The target is a FecR C-terminal domain-containing protein from Bacteroidota, possibly a single domain of it.

Target sequence: MPEPMALPTGQPQTLVFDHTPVVAVFKKLEAAYGIVINYDVDLLTGCELTAEFGSESLFEKLDLICRATESHYEVIDAQIVIYSKGCR

Starting nanobody, numbered sequentially along the chain: QVQLQESGGGLVQAGGSLRLSCAASGSTISGLTVGWYRQAPGKQREFVAISYLSMKVYAGSVKGRFTISRDNAKNTVYLQMNSLEPEDTAVYYCNVLRGGVDYWGQGTQVTVSA

A model of the two together, with the target as the first chain:
């Protein structure tokens, strides 16, 4: 569904996560920025983060999340693909 | 070349607190990604906390108990650890990312007794 949501279009947002599965963090980013993020759910199951993000760019946020989860990302066909070693 | 020296580790009873410090030299840490990792015996090094600009990220395992901070004037990174548990026992390593290169300290031992 459309995510025109509670926030003005395209505005950087403070995003706060408390003991949040990283998969849910990625879903929030998809909604906030109107993007597609692909990842291996099995590798990320059990990864949880507490995070506070400000007006930093999507890619700065992704860099920090990926460092926190021993992951990296690439942009492929206008999608973000996450490669992870997993959190287990 | 960035050189990192951790301090503040030690033996503490469960429920106690410690503040770790990481003094950096060879480069300012202002504007750099800084973090803390830990490694318990027989386990892989695991992420604890990371900070960049206004952003902070913590591992779920330290939820609400640990706080990363920095003092750019002292070129120092901190980890305040509260409500410590025996499972927090590990060698804690400071990390700074500069120019695409990760720099690590030698580590400081934290031991939490029941």
């Amino acid at each position: 569904m459309p995510e025109p949501m509670a926030l003005p279009t395209g505005q950087p947002q403070t995003l706060v996560f408390d003991h949040t599965p990283v998969v849910a963090v990625f879903k929030k980013l998809e909604a906030a920025y109107g993007i597609v993020i692909n990842y291996d759910v099995d590798l990320l199951t059990g990864c949880e983060l507490t995070a506070e993000f400000g007006s930093e760019s999507l890619f700065e946020k992704l860099d920090l999340i990926c460092r926190a989860t021993e992951s990296h990302y690439e942009v492929i066909d206008a999608q973000i693909v996450i490669y992870s070693k997993g959190c287990r | 070349q960035v050189q990192l020296q951790e301090s503040g580790g030690g033996l503490v009873q469960a429920g106690g607190s410690l503040r770790l410090s990481c003094a950096a030299s060879g480069s300012t840490i202002s504007g750099l990604t800084v973090g803390w990792y830990r490694q318990a015996p027989g386990k892989q090094r695991e992420f604890v906390a990371i900070s960049y600009l206004s952003m902070k990220v913590y591992a779920g395992s330290v939820k609400g108990r640990f706080t990363i901070s920095r003092d750019n004037a002292k070129n120092t990174v901190y980890l305040q650890m509260n409500s410590l548990e025996p499972e927090d026992t590990a060698v804690y390593y400071c990390n700074v990312l500069r120019g695409g290169v990760d720099y690590w300290g030698q580590g400081t031992q934290v031991t939490v007794s029941a």

All structures and binding outcomes here are computational predictions, and none has been measured.

## Mutant 1: S51T

S51T is predicted to be tolerated, ranking about level with the starting design. Neither serine nor threonine at this CDR2 position keeps a lasting contact with the target, so the extra methyl group probably has little to act on. The edit is not kept.

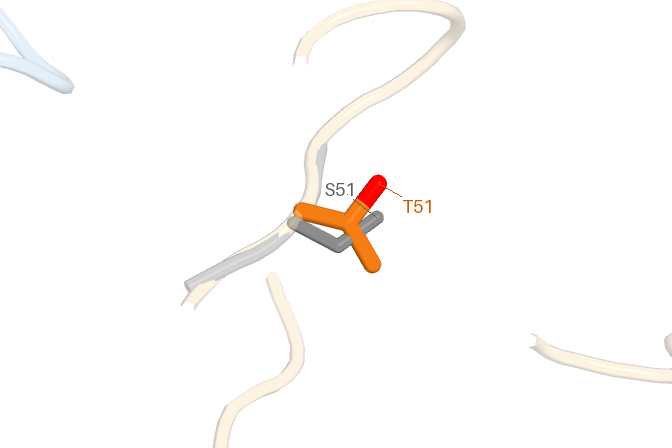
S51T has no target residue near enough to draw; close-ups show old side chains in gray, new ones in orange and target residues in blue. In every panel, a dashed line is a polar contact in that particular model; the text follows the consensus of the predictions, so the two can differ.

## Mutant 2: V57T

V57T is a far poorer predicted binder. The binder's Val57, in CDR2, sits against the target's Leu49, Ala51, Phe53 and Leu64, a hydrophobic patch between a strand and a helix. The mutant yields no reliable pose. Threonine has nearly valine's shape, so the likely problem is a hydroxyl in nonpolar surroundings.

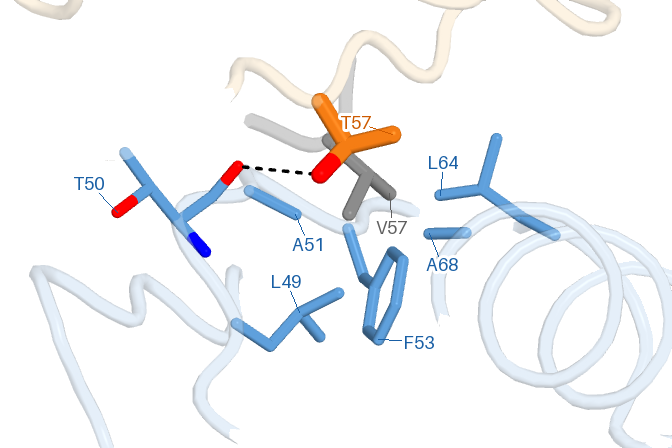
V57T with target Leu49, Ala51, Phe53 and Leu64.

## Mutant 3: Y58V and A59R

Y58V with A59R ranks lower. In CDR2, Val58 keeps tyrosine's packing and backbone hydrogen bond with the target's Thr50, while Arg59, like alanine, only grazes the target's Glu48. Some packing is even gained elsewhere, so the contacts do not explain the drop.

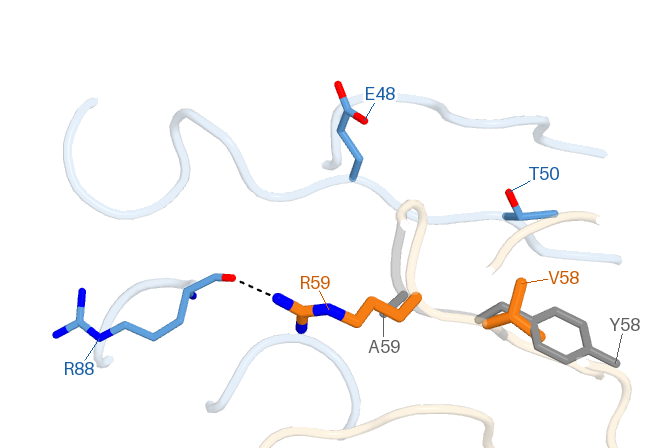
Y58V and A59R with target Glu48, Thr50 and Arg88.

## Mutant 4: Y52V and K56R

Y52V with K56R underperforms badly in silico. The binder's Tyr52 hydrogen-bonds to the target's Glu60 and lies against both it and Leu64, whereas valine reaches only Leu64. Arg56 preserves lysine's backbone bond to the target's Glu52. A short, nonpolar residue may suit position 52 poorly, but either CDR2 edit could be responsible.

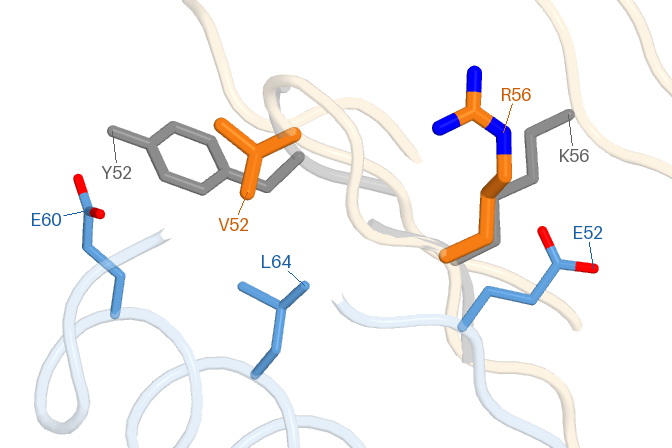
Y52V and K56R with target Glu52, Glu60 and Leu64.

## Mutant 5: L53N and M55H

Together, L53N and M55H are predicted to be highly damaging, and no dependable pose emerges. The binder's Leu53 rests on the target's Glu56, while Met55 nestles among target Phe53, Glu56, Glu60, Lys61 and Leu64. A rigid, polar histidine may fit where flexible methionine sits only with difficulty, though its effect cannot be separated from asparagine's.

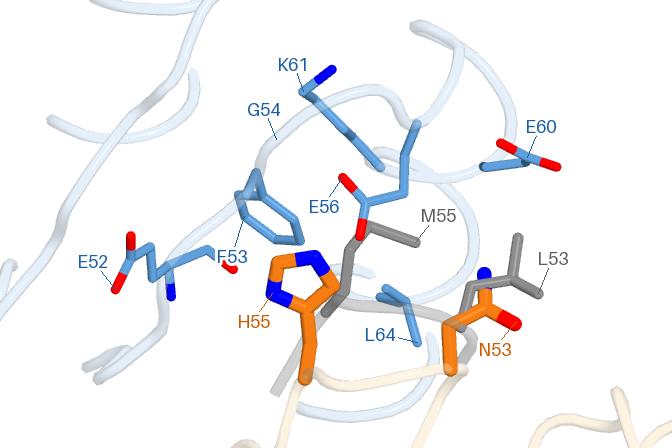
L53N and M55H with target Phe53, Glu56, Glu60, Lys61 and Leu64.

## Mutant 6: I50E and S54Y

The I50E, S54Y mutant is a poorer predicted binder. In CDR2, Glu50 still touches the target's Leu64 and replaces isoleucine's packing on Arg67 with a salt bridge. Tyr54 keeps the backbone bond to the target's Glu56 but loses serine's side-chain bond. That loss, or the cost of placing a charge beside leucine, may outweigh the new salt bridge.

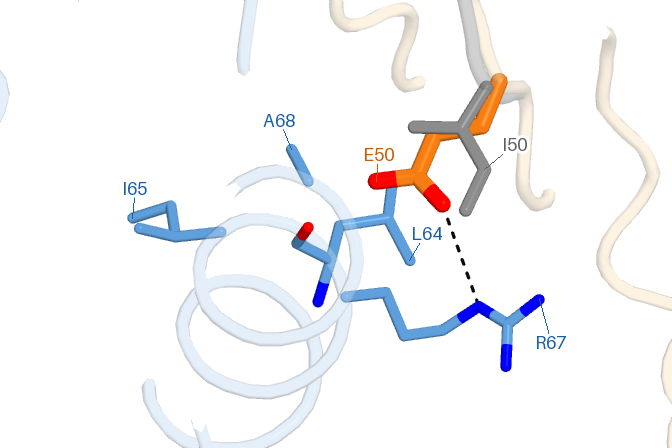
I50E with target Leu64, Ile65, Arg67 and Ala68.

## Mutant 7: N95R

N95R ranks far lower and cannot be placed on the target with confidence. The binder's Asn95, in CDR3, hydrogen-bonds to the target's Arg67. Arginine would put a longer, positive side chain against that positive partner, so crowding and repulsion are both plausible.

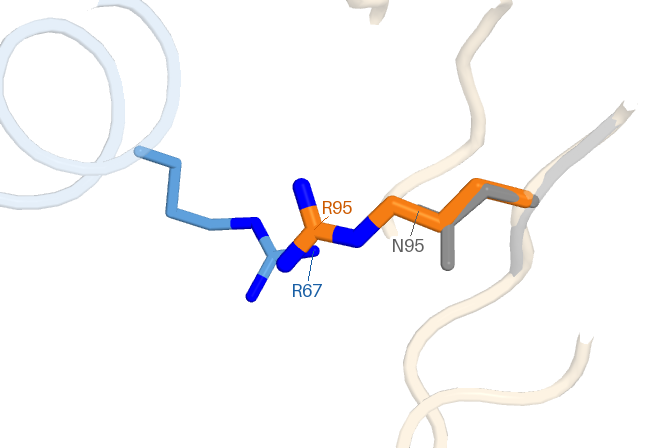
N95R, laid onto the earlier design's pose, with target Arg67.

## Mutant 8: M55V and N95Y

M55V with N95Y also underperforms by a wide margin in silico, again without a reliable pose. Valine is probably too short to fill methionine's place by the target's Phe53 and Leu64, and tyrosine may be too bulky to copy asparagine's bond to Arg67. Either could account for the result.

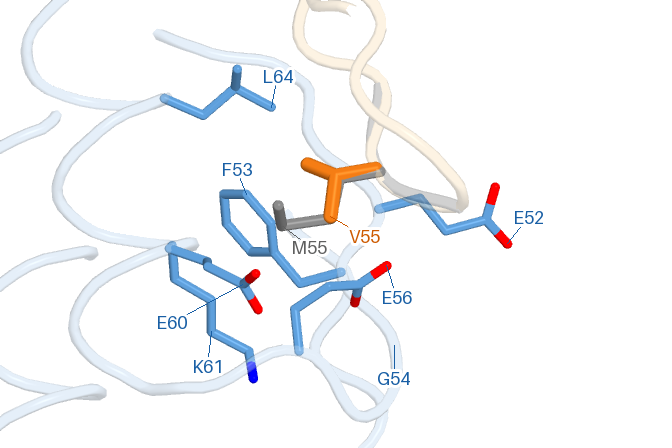
M55V, laid onto the earlier design's pose, with target Phe53, Glu56, Glu60, Lys61 and Leu64.

## Mutant 9: Y52K

Y52K is a better predicted binder and becomes the best design so far. Lysine keeps tyrosine's packing on the target's Leu64 but gives up the contacts with Glu60, so that hydrogen bond appears dispensable and is unlikely to explain mutant 4 alone. No salt bridge appears here, but a long, positive side chain may suit the nearby acidic Glu60 and Asp63 of the target.

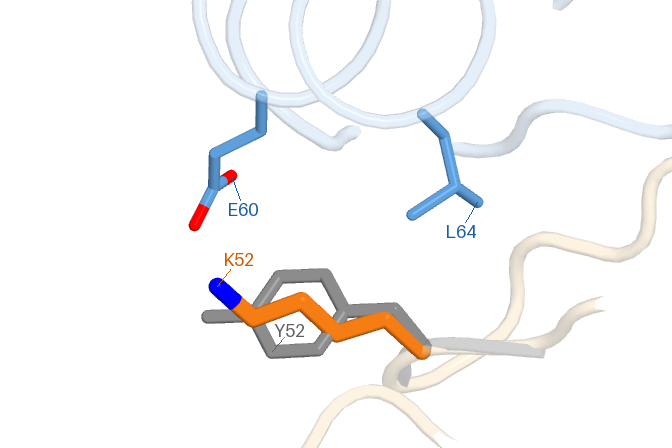
Y52K with target Glu60 and Leu64.

## Mutant 10: V57E

Added to the Y52K design, V57E is predicted to be severely damaging, with no trustworthy pose. Glutamate would bury a charge where valine meets the target's Leu49, Ala51, Phe53 and Leu64. Like the threonine result, this suggests that the patch rejects polar groups.

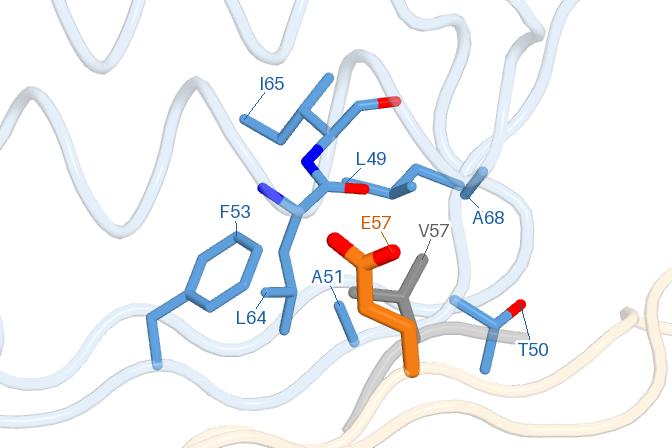
V57E with target Leu49, Ala51, Phe53 and Leu64.

## Mutant 11: T33I and V57I

T33I with V57I outperforms the best design so far in silico, and both edits are carried forward. In CDR1, Thr33 only brushes the target's Leu64 and Arg67, whereas Ile33 settles against Leu64. Ile57 keeps valine's partners and also reaches target Ile65 and Ala68. Fuller hydrophobic packing is a likely reason, though neither edit can take the credit alone.

Elsewhere on the binder, Tyr37 gains a hydrogen bond to target Arg67, Gly60 forms a backbone bond to target His19, and Leu97 leaves Arg67. Lys52 trades its packing on Leu64 for a salt bridge to target Asp63.

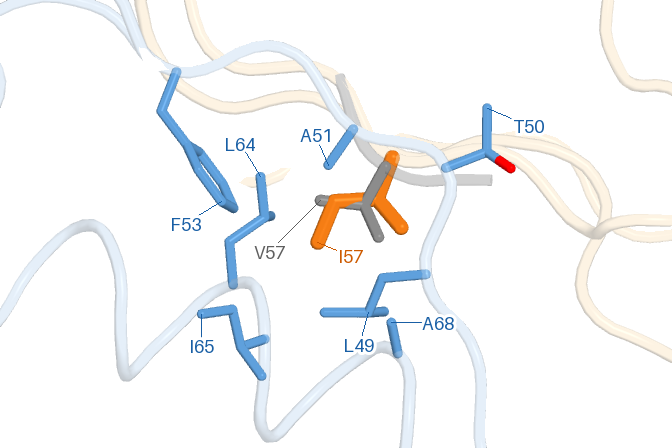
V57I with target Leu49, Ala51, Phe53, Leu64, Ile65 and Ala68.

## Mutant 12: L53Y

L53Y ranks about the same as the best design so far and is not kept. Tyrosine retains leucine's contact with the target's Glu56 and extends to Glu60. Extra packing against these charged residues seems to add little.

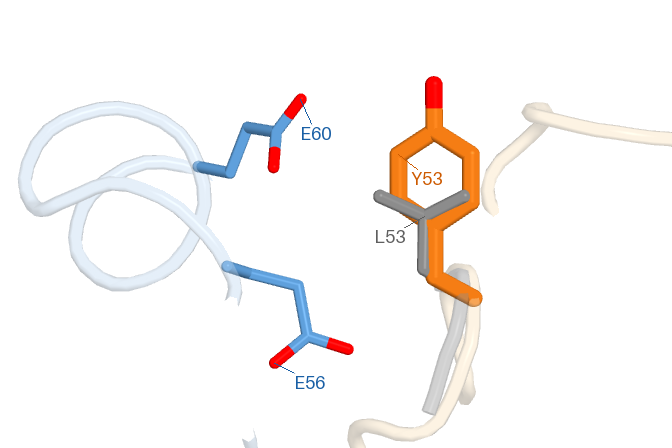
L53Y with target Glu56 and Glu60.

## Mutant 13: S51T and S54I

S51T with S54I makes a much poorer predicted binder. Binder position 51 just skims the target's Leu64 with either residue. Ile54 keeps the backbone bond to the target's Glu56 but has no hydroxyl for the side-chain bond. Since S51T was tolerated in the starting design, suspicion falls on S54I, echoing the loss of the same bond in mutant 6.

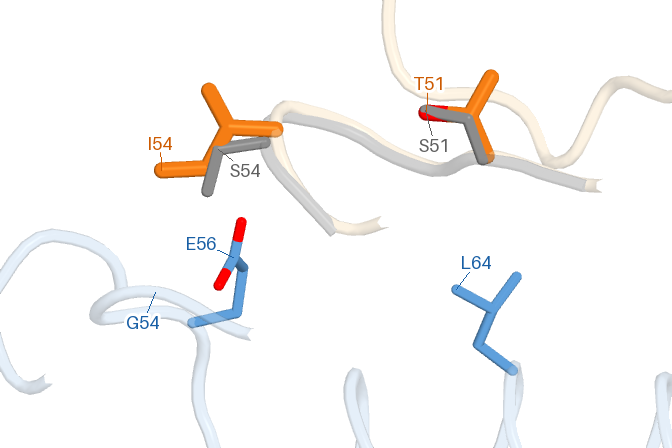
S51T and S54I with target Gly54, Glu56 and Leu64.

## Mutant 14: L32D and L53Y

L32D with L53Y is predicted to be advantageous, giving a new best design so far. Tyr53 again lies against the target's Glu56 and Glu60. Because L53Y alone made no real difference, the gain seems to need L32D, by itself or in combination. Yet neither leucine nor aspartate at this CDR1 position holds a contact with the target.

The effect may be indirect. The binder's Ile33 now touches target Asp63 and Leu97 returns to Arg67, while Lys52 loses its salt bridge to Asp63 and Met55 loses a backbone bond to Glu56. These mixed shifts offer no clear explanation.

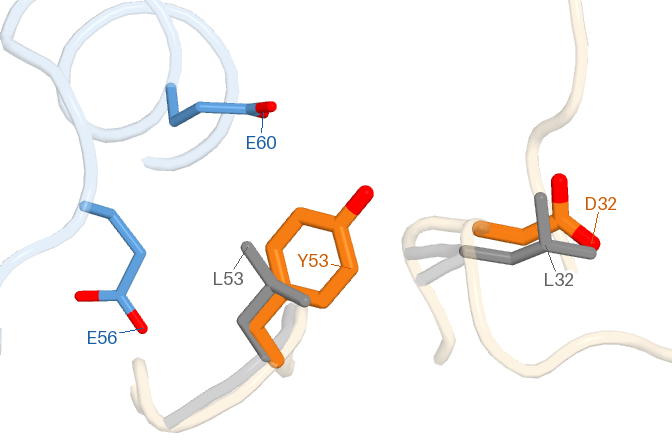
L32D and L53Y with target Glu56 and Glu60.

## Mutant 15: M55W and Y58H

M55W with Y58H ranks far lower, and its pose is too uncertain to interpret. The binder's Tyr58 bonds to the target's Thr50 through its backbone, which histidine could in principle do too. Tryptophan may be too large for methionine's niche by target Phe53 and Leu64, although the edits are not tested apart.

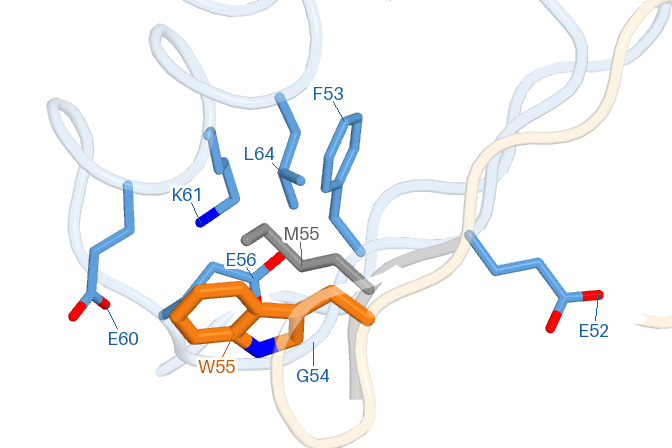
M55W with target Phe53, Glu56, Glu60, Lys61 and Leu64.

## Mutant 16: I33W and Y58L

I33W with Y58L underperforms heavily in silico. Trp33 keeps isoleucine's contacts with the target's Asp63 and Arg67 but misses Leu64, while Leu58 preserves the backbone bond to target Thr50. The binder's Tyr37 loses its bond to Arg67 and Ile50 leaves Ala68, though Lys56 gains packing on target Glu52. The large ring may disturb the fit along the helix, but losing Tyr58 could also matter.

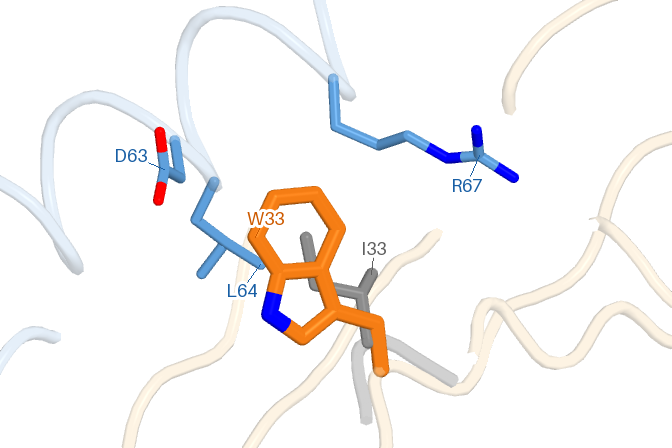
I33W with target Asp63, Leu64 and Arg67.

## Mutant 17: I57H

I57H is a far poorer predicted binder, with no credible pose. The binder's Ile57 fills the patch formed by target Leu49, Ala51, Phe53, Leu64, Ile65 and Ala68. Histidine's polar ring probably mismatches it in both shape and chemistry.

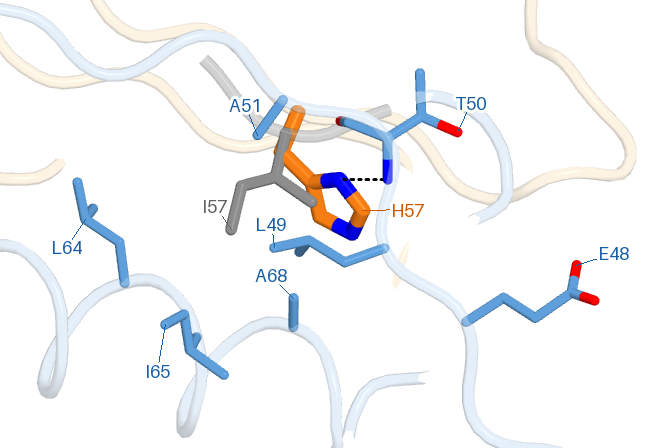
I57H with target Leu49, Ala51, Leu64, Ile65 and Ala68.

## The final design

Mutant 14 is the best overall, carrying L32D, T33I, Y52K, L53Y and V57I. It ranks far higher than the starting design, and its interface is predicted with confidence.

Final sequence: QVQLQESGGGLVQAGGSLRLSCAASGSTISGDIVGWYRQAPGKQREFVAISKYSMKIYAGSVKGRFTISRDNAKNTVYLQMNSLEPEDTAVYYCNVLRGGVDYWGQGTQVTVSA

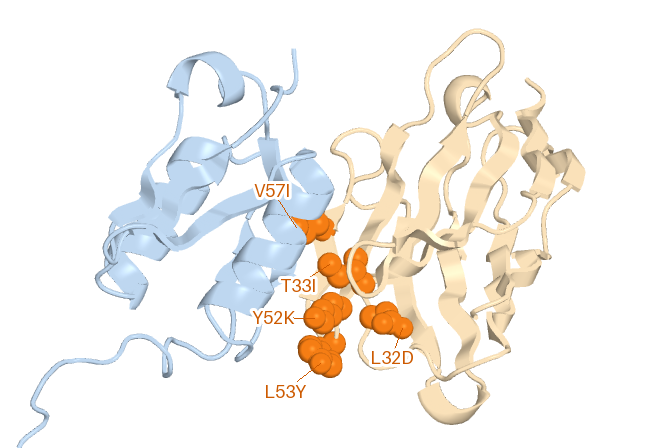
The final complex, with the target in pale blue, the binder in pale orange and the side chains that differ from the start as orange spheres.

## What the target wants from a binder

The predictions favor hydrophobic side chains of moderate size between the target's strand and helix. Binder position 57 gives the clearest lesson: valine or isoleucine suits it, while threonine, glutamate and histidine are each strongly disfavored. Met55, Ile50 and Ile33 also gather around the target's Leu64, with framework Phe47 on Ala68. Every mutant that replaces Met55, Ile50 or Ile33 ranks lower, though always with a second edit present.

Around this core, the predictions favor matched polar partners. The binder's Ser54 offers a hydroxyl to target Glu56, and its Lys52 forms a salt bridge with target Glu60 in the final model. The target's Arg67 is held by the binder's Tyr37, Asn95, Leu97 and Asp102, and a large positive residue at position 95 is best avoided.

The binder's Lys56 and Tyr58 pair with the target's strand through backbone bonds, yet mutants replacing them rank lower even when those bonds survive, so both are safest left alone. Framework Gly60 and Lys63 add contacts with the target's loop at Asp18 and His19. Binder positions 51 and 53 accept the single edits tried, and Asp32 is favored alongside Tyr53 for reasons the contacts leave open.